# A nanobody against a putative phage abortive infection protein

The starting design is a nanobody modelled against a mostly helical surface of a putative phage abortive infection protein from Enterobacteriaceae.

Target sequence: QNLSHYYRFLFNTFKFIDEAEVNDADKKRYANILRAQISNYELLMLFYNCLSEDGRKFQYYFEKYEVLDNLPVIKMAYKNHVLLVNKKCWGDNKQALELINCE

Starting nanobody: QVQLVESGGGLVQAGGSLRLSCAASGFISDLAIFYWYRQAPGKEREWVAAILLILGLVRYADSVKGRFTISRDNAKNTVYLQMNSLKPEDTAVYYCNVKQILGPFRFGDYWGQGTQVTVSA

A model of the two together, with the target as the first chain:
Amino acid sequence: QNLSHYYRFLFNTFKFIDEAEVNDADKKRYANILRAQISNYELLMLFYNCLSEDGRKFQYYFEKYEVLDNLPVIKMAYKNHVLLVNKKCWGDNKQALELINCE
Amino acid sequence: QVQLVESGGGLVQAGGSLRLSCAASGFISDLAIFYWYRQAPGKEREWVAAILLILGLVRYADSVKGRFTISRDNAKNTVYLQMNSLKPEDTAVYYCNVKQILGPFRFGDYWGQGTQVTVSA
């Protein structure tokens, strides 16, 4: 199967939530439930996919819903890659924020 | 593998109601989104309604908003489309579709055979 269909479906599911006629607190809660279903490997691959030109729109949802909050940065091959996306994407991810703030 | 079987189609007079069912067999993820589409003769297939199972969030096409209701039976792998105030323009084959994540890097996209809905003037 084509990985692009997999990531497009995830993008459209966040879009489904973002466009729902509910308040922002509920959207955040729903996005957190969706995020909890994404494995660490999937989240790591999603991080690098969003750096491509085709994945750039996904960064909007990363920032708004802090999608990378639980990404295990210590398992990244190159930890300074956390600097490649906006700080907002990381939410309260202590591993990422420590690297960003210590530069 | 997932199989989807639609039922509940038929002939109904304008202003009437029908309830379509989509019974799923096989594994359905909590992240699944069920869709209803329809296709009238000579026209492109169009989206009608969707439900995101884990959250129960629903979306509708503008042409059916207020008349159609998508729902799910939590005890069964079955999704419904309640169609009220039917118009001749609603005449089409109605298809159930499920899109889901099956595991790391695995995506499933499954379609039913369709059920005919005919609304007479």
């Amino acid at each position: 199967q084509n990985l692009s269909h997999y990531y497009r479906f995830l993008f459209n599911t966040f879009k489904f939530i973002d466009e729902a006629e509910v308040n922002d607190a509920d959207k955040k809660r729903y996005a957190n439930i969706l995020r909890a279903q994404i494995s660490n490997y999937e989240l790591l691959m999603l991080f690098y996919n969003c750096l491509s030109e085709d994945g750039r729109k996904f960064q909007y949802y990363f920032e708004k819903y802090e999608v990378l909050d639980n990404l295990p940065v210590i398992k990244m091959a190159y930890k300074n890659h956390v600097l490649l996306v906006n700080k907002k994407c990381w939410g309260d991810n202590k591993q990422a924020l420590e690297l960003i703030n210590c530069e | 593998q997932v199989q989807l079987v639609e039922s509940g189609g038929g002939l109904v007079q304008a202003g009437g109601s029908l309830r379509l069912s989509c019974a799923a067999s096989g594994f359905i993820s909590d992240l699944a989104i069920f869709y209803w589409y329809r296709q009238a003769p000579g026209k492109e297939r169009e989206w009608v309604a969707a439900i995101l199972l884990i959250l129960g969030l629903v979306r509708y096409a503008d042409s059916v908003k207020g008349r159609f209701t998508i729902s799910r039976d939590n005890a069964k792998n079955t999704v419904y489309l309640q169609m009220n105030s039917l118009k001749p323009e609603d005449t089409a084959v109605y298809y159930c579709n499920v899109k889901q994540i099956l595991g790391p890097f695995r995506f499933g996209d499954y379609w039913g055979q369709g059920t005919q809905v005919t609304v007479s003037a």

Numbering runs sequentially along each chain, with no antibody scheme. The binder's CDR1 and CDR2 cover the target's Phe16 and nearby helical residues, while CDR3 lies around the target's Tyr6 and Phe9. Most contacts are nonpolar. All structures and outcomes here are computed, not measured. The starting design is the current lead until a mutant outranks it.

## 1. Binder position 52

Does arginine in place of Leu52, a CDR2 residue touching the target's Thr13 and Phe16, weaken binding?

Yes, predicted binding falls sharply. The mutant cannot be placed reliably, but a long, charged side chain probably suits this nonpolar patch poorly.

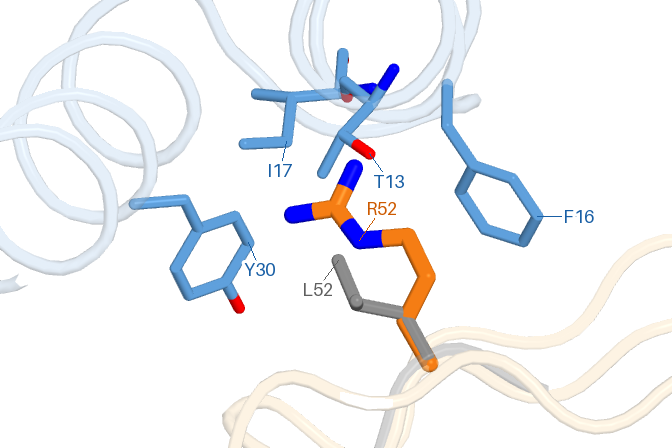
Arginine in place of Leu52, overlaid on the earlier pose near target Thr13, Phe16, Ile17 and Tyr30, with the old side chain gray, the new orange and the target's residues blue. These views use one predicted model apiece and draw its polar contacts as dashes; the text follows the consensus of the predictions, so the two can differ.

## 2. Binder position 54

Ile54 in CDR2 rests against the target's Ile33 and Gln37. Does arginine in its place tend to improve or spoil binding?

It is predicted to do neither, and is not kept. The arginine only grazes target Ile33, and binder Leu52 and Leu55 lose touch with target Thr13 and Ile17, respectively. The charge may be tolerated because it can reach solvent.

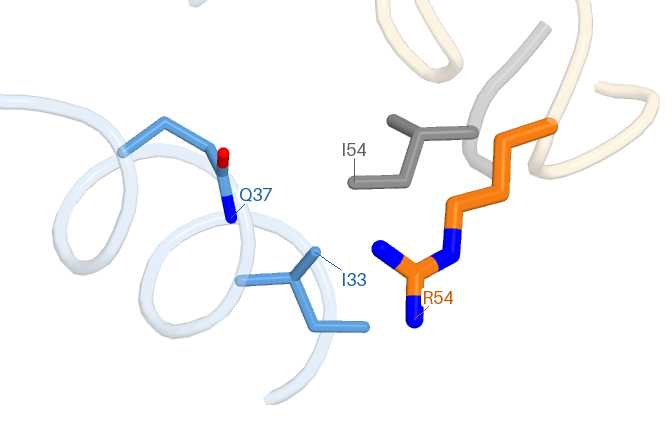
Arginine in place of Ile54, with target Ile33 and Gln37.

## 3. Binder position 52

Is binding lost with tyrosine in place of Leu52, which meets the target's Thr13 and Phe16?

Yes, predicted binding declines steeply, and no dependable pose emerges. Together with the arginine result, this suggests little room for large side chains with polar tips.

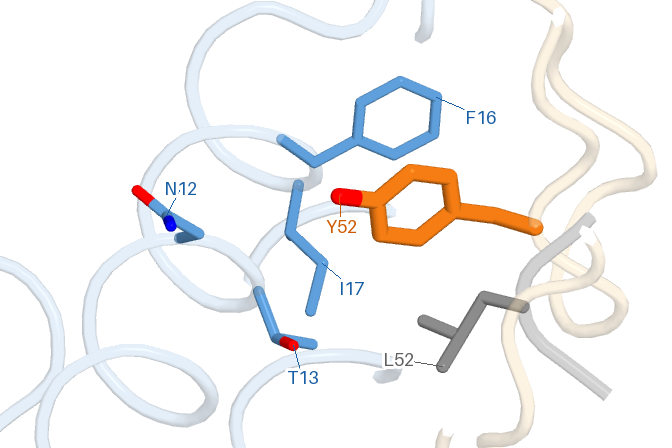
Tyrosine in place of Leu52, with target Asn12, Thr13, Phe16 and Ile17.

## 4. Binder position 59

Arg59 in CDR2 lies against the target's Phe16 and forms a salt bridge with its Glu19. How does aspartate in its place compare with the current lead?

It probably underperforms, and its placement is uncertain. Aspartate would likely turn attraction to target Glu19 into repulsion and offer target Phe16 less cover.

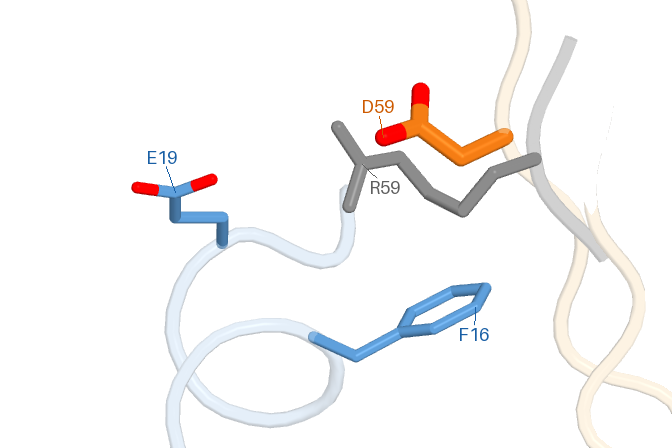
Aspartate in place of Arg59, with target Phe16 and Glu19.

## 5. Binder position 58

Would threonine in place of Val58, a CDR2 residue that just brushes the target's Phe16, make the binder better?

Probably not; it looks unchanged, so valine stays. The similarly shaped threonine makes the same faint contact. Binder Phe107 loses its backbone hydrogen bond to target Gln1, at no evident cost.

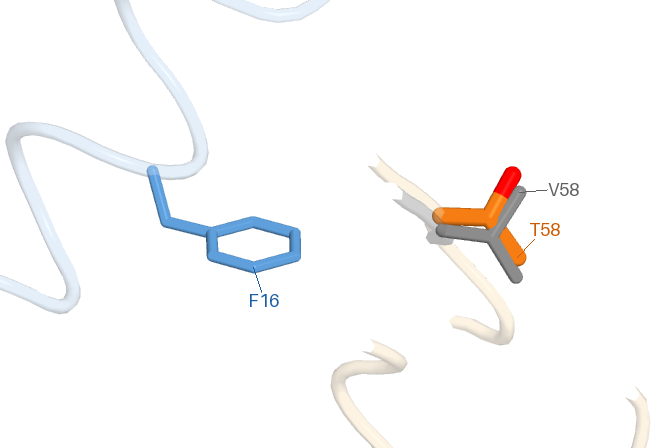
Threonine in place of Val58, with target Phe16.

## 6. Binder position 31

Does tyrosine in place of Leu31, which leans on the target's Gln37 from CDR1, weaken binding?

Yes, binding is predicted to weaken. With no trustworthy pose, the cause is unclear, though the ring may be too bulky.

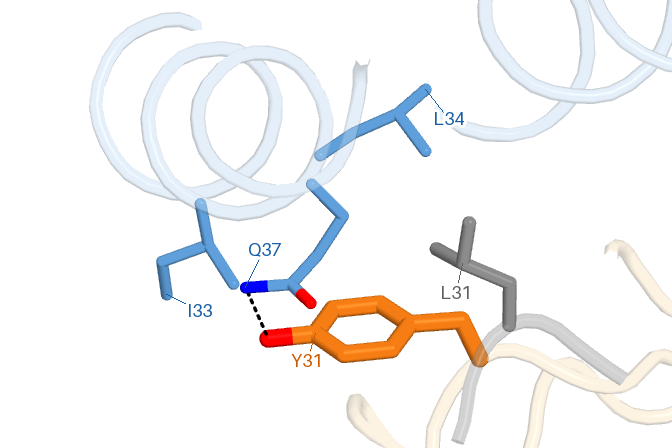
Tyrosine in place of Leu31, with target Ile33, Leu34 and Gln37.

## 7. Binder position 31

Does isoleucine in place of Leu31, the neighbor of target Gln37, tend to improve or spoil binding?

It is predicted to improve it, and this mutant becomes the current lead. Isoleucine keeps target Gln37 and adds Phe9 and Leu34, although binder Phe107 loses its hydrogen bond to target Gln1. Branching nearer the backbone apparently fits this nonpolar surface better without adding bulk.

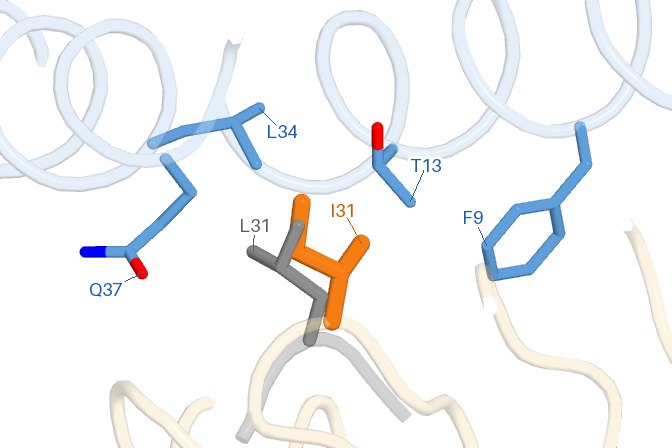
Isoleucine in place of Leu31, with target Phe9, Thr13, Leu34 and Gln37.

## 8. Binder position 105

Phe105 in CDR3 nestles among the target's Leu3, Tyr6, Glu42 and Met45, with a backbone hydrogen bond to Glu42. Is binding lost with tyrosine in its place?

Yes, predicted binding declines. Tyrosine retains only target Leu3, while binder Pro104 takes over target Tyr6 and Met45. The added hydroxyl may be hard to accommodate here.

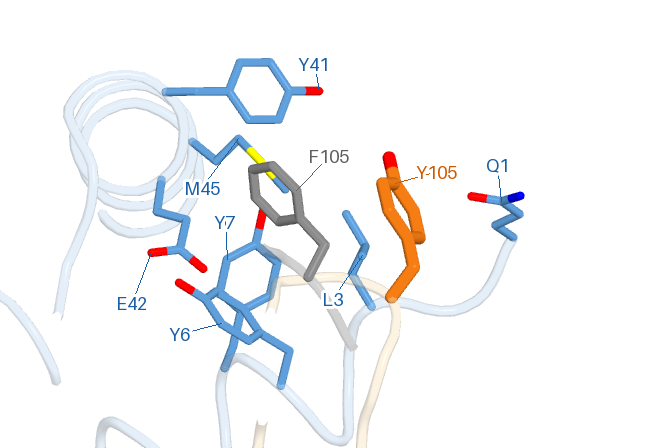
Tyrosine in place of Phe105, with target residues including Leu3, Tyr6, Glu42 and Met45.

## 9. Binder positions 54, 57 and 59

In CDR2, Ile54 touches target Ile33 and Gln37, and Leu57 touches target Phe16, Ile17 and Tyr30. Arg59 covers target Phe16 and bonds to Glu19's side chain and backbone. How does a mutant with leucine in place of Ile54, isoleucine in place of Leu57 and histidine in place of Arg59 compare with the current lead?

It probably underperforms by a wide margin, and its pose is unresolved. Shorter, mostly neutral histidine would likely forfeit the salt bridge, but no edit can be singled out.

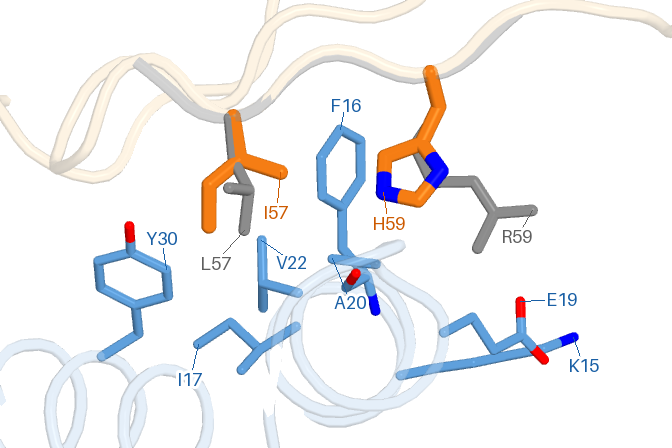
Histidine in place of Arg59 and isoleucine in place of Leu57, overlaid on the earlier pose near target Phe16, Ile17, Glu19 and Tyr30.

## 10. Binder positions 30, 52 and 99

Asp30 in CDR1 skims target Gln37, Leu52 meets target Thr13 and Phe16, and Lys99 in CDR3 touches target Phe9. Would methionine in place of both Asp30 and Leu52, with alanine in place of Lys99, make the binder better?

Probably not; it looks unchanged, and none is kept. Each position retains its contacts, and Met52 also reaches target Ile17. Slim, nonpolar methionine may fit where arginine and tyrosine seem not to, though the edits could offset one another.

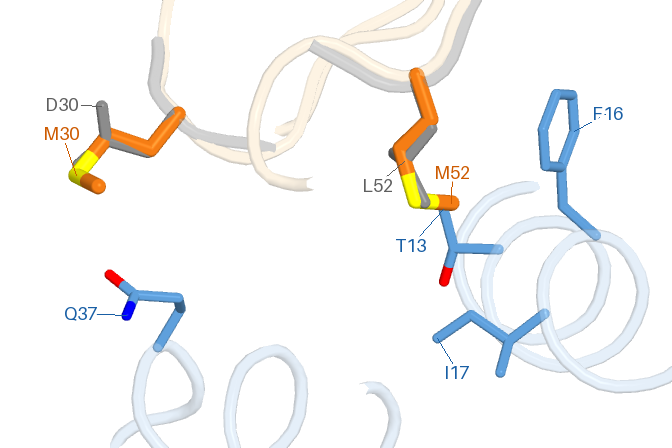
Methionine in place of Leu52 and Asp30, with target Thr13, Phe16, Ile17 and Gln37.

## 11. Binder positions 50, 57 and 99

Ala50 in CDR2 touches target Phe16, Leu57 touches target Phe16, Ile17 and Tyr30, and Lys99 touches target Phe9. Do glycine in place of Ala50, phenylalanine in place of Leu57 and tyrosine in place of Lys99 together weaken binding?

Yes, the predicted drop is large, with no credible pose. The rings may crowd the interface while glycine leaves a gap, but these effects cannot be separated.

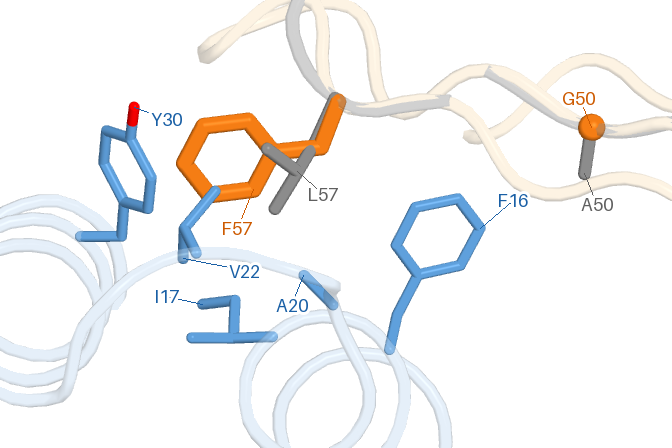
Phenylalanine in place of Leu57 and glycine in place of Ala50, overlaid on the earlier pose near target Phe16, Ile17, Ala20, Val22 and Tyr30.

## 12. Binder position 55

Leu55 in CDR2 sits against the target's Ile17, Tyr30 and Ile33. Does valine in its place tend to improve or spoil binding?

It is predicted to improve it, giving a new current lead. Valine keeps target Tyr30 and Ile33 but gives up Ile17. Binder Ile33 leaves target Phe16, binder Phe105 leaves target Tyr6 and Glu42, and binder Pro104 gains target Tyr6 and Met45. These contacts do not clearly explain the gain.

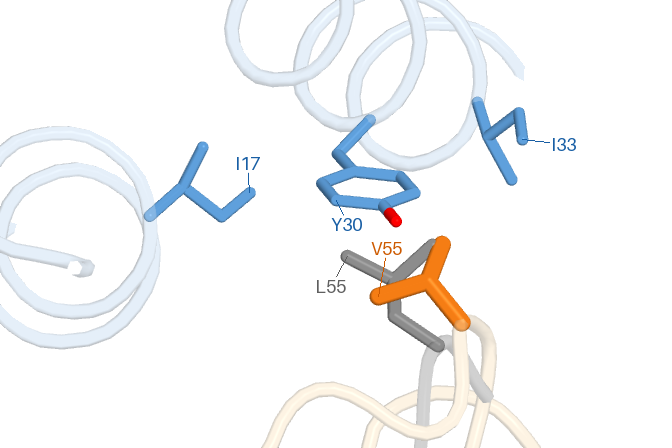
Valine in place of Leu55, with target Ile17, Tyr30 and Ile33.

## 13. Binder position 58

In this background, is binding lost with threonine in place of Val58, which lightly touches the target's Phe16?

No, predicted binding is preserved, and valine stays. The contact remains faint, again suggesting a marginal position.

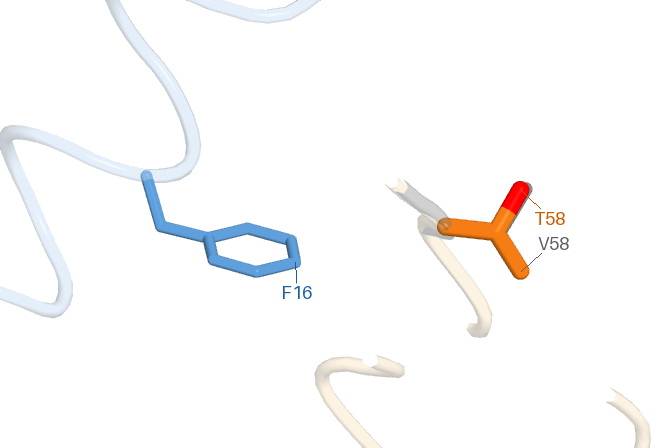
Threonine in place of Val58, with target Phe16.

## 14. Binder position 107

Phe107 in CDR3 rests on the target's His5 and Phe9. How does tyrosine in its place compare with the current lead?

It probably matches it, and is not kept. The ring holds those contacts and adds target Tyr6. Elsewhere gains and losses may cancel: binder Phe105 picks up target Tyr6 and Tyr41, for example, while binder Pro104 releases target Tyr6 and Met45.

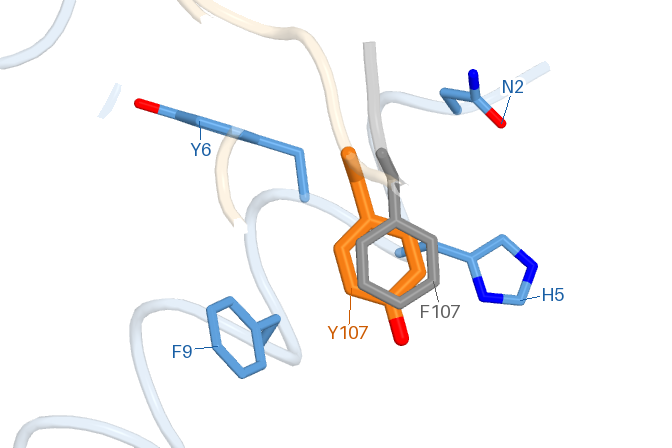
Tyrosine in place of Phe107, with target Asn2, His5, Tyr6 and Phe9.

## 15. Binder positions 54, 101 and 106

Ile54 touches target Ile33 and Gln37. In CDR3, Ile101 touches target Tyr6, Phe9 and Leu10, while Arg106 has no lasting partner on the target. Would leucine in place of Ile54, threonine in place of Ile101 and glycine in place of Arg106 make the binder better?

Probably, yes, and all three enter the current lead. Leu54 adds target Leu34, Thr101 drops target Leu10, and Gly106 stays clear of the target. Binder Ile33 regains target Phe16. Fuller nonpolar packing or a freer loop could contribute, but the credit belongs to the set.

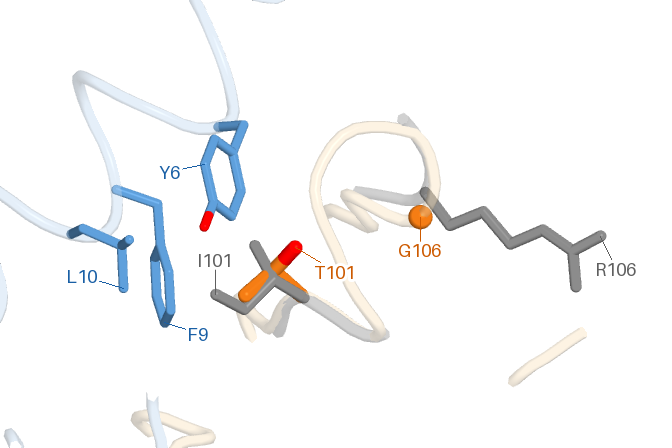
Threonine in place of Ile101 and glycine in place of Arg106, with target Tyr6, Phe9 and Leu10.

## 16. Binder position 107

In this background, does tyrosine in place of Phe107, still against the target's His5 and Phe9, weaken binding?

No, predicted binding looks unaffected, and phenylalanine stays. Tyrosine keeps the same partners, and binder Arg59 gains target Ala20. Either ring seems to serve.

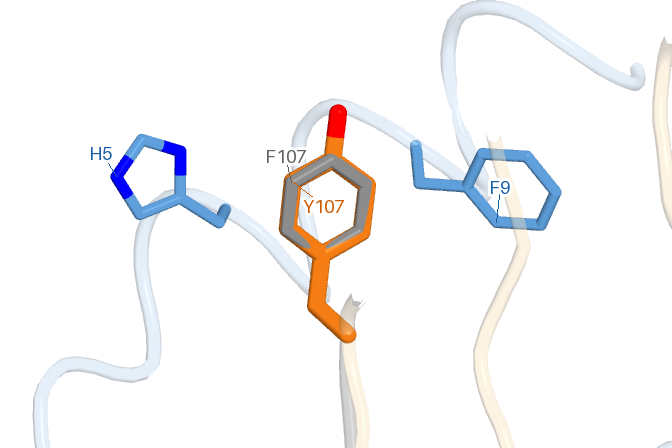
Tyrosine in place of Phe107, with target His5 and Phe9.

## What does this target want from a binder?

The best design is mutant 15, carrying Ile31, Leu54, Val55, Thr101 and Gly106. It is predicted to bind far better than the start, with moderate confidence in the modelled interface.

Final nanobody: QVQLVESGGGLVQAGGSLRLSCAASGFISDIAIFYWYRQAPGKEREWVAAILLLVGLVRYADSVKGRFTISRDNAKNTVYLQMNSLKPEDTAVYYCNVKQTLGPFGFGDYWGQGTQVTVSA

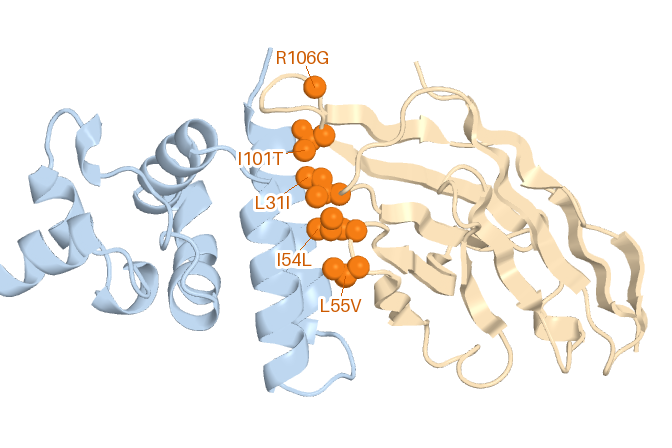
The final complex, target pale blue and binder pale orange, with side chains that differ from the start as orange spheres.

The predictions favor modestly sized nonpolar side chains. Binder Ile33, Ala50, Leu52 and Leu57 surround target Phe16. Binder Ile31 spans target Phe9, Leu34 and Gln37, while binder Leu54 and Val55 cover target Ile33 and its neighbors. Arginine is favored at binder position 59, opposite target Glu19, and the framework's Lys65 also pairs with target Glu21.

In CDR3, Thr101 and Pro104 meet target Tyr6, phenylalanine is preferred at 105, and either phenylalanine or tyrosine suits 107, against target His5 and Phe9.

The predictions argue against tyrosine at binder positions 31, 52 and 105, arginine at 52 and aspartate at 59. Replacing binder Leu57 also warrants caution, although it fares badly only alongside other edits.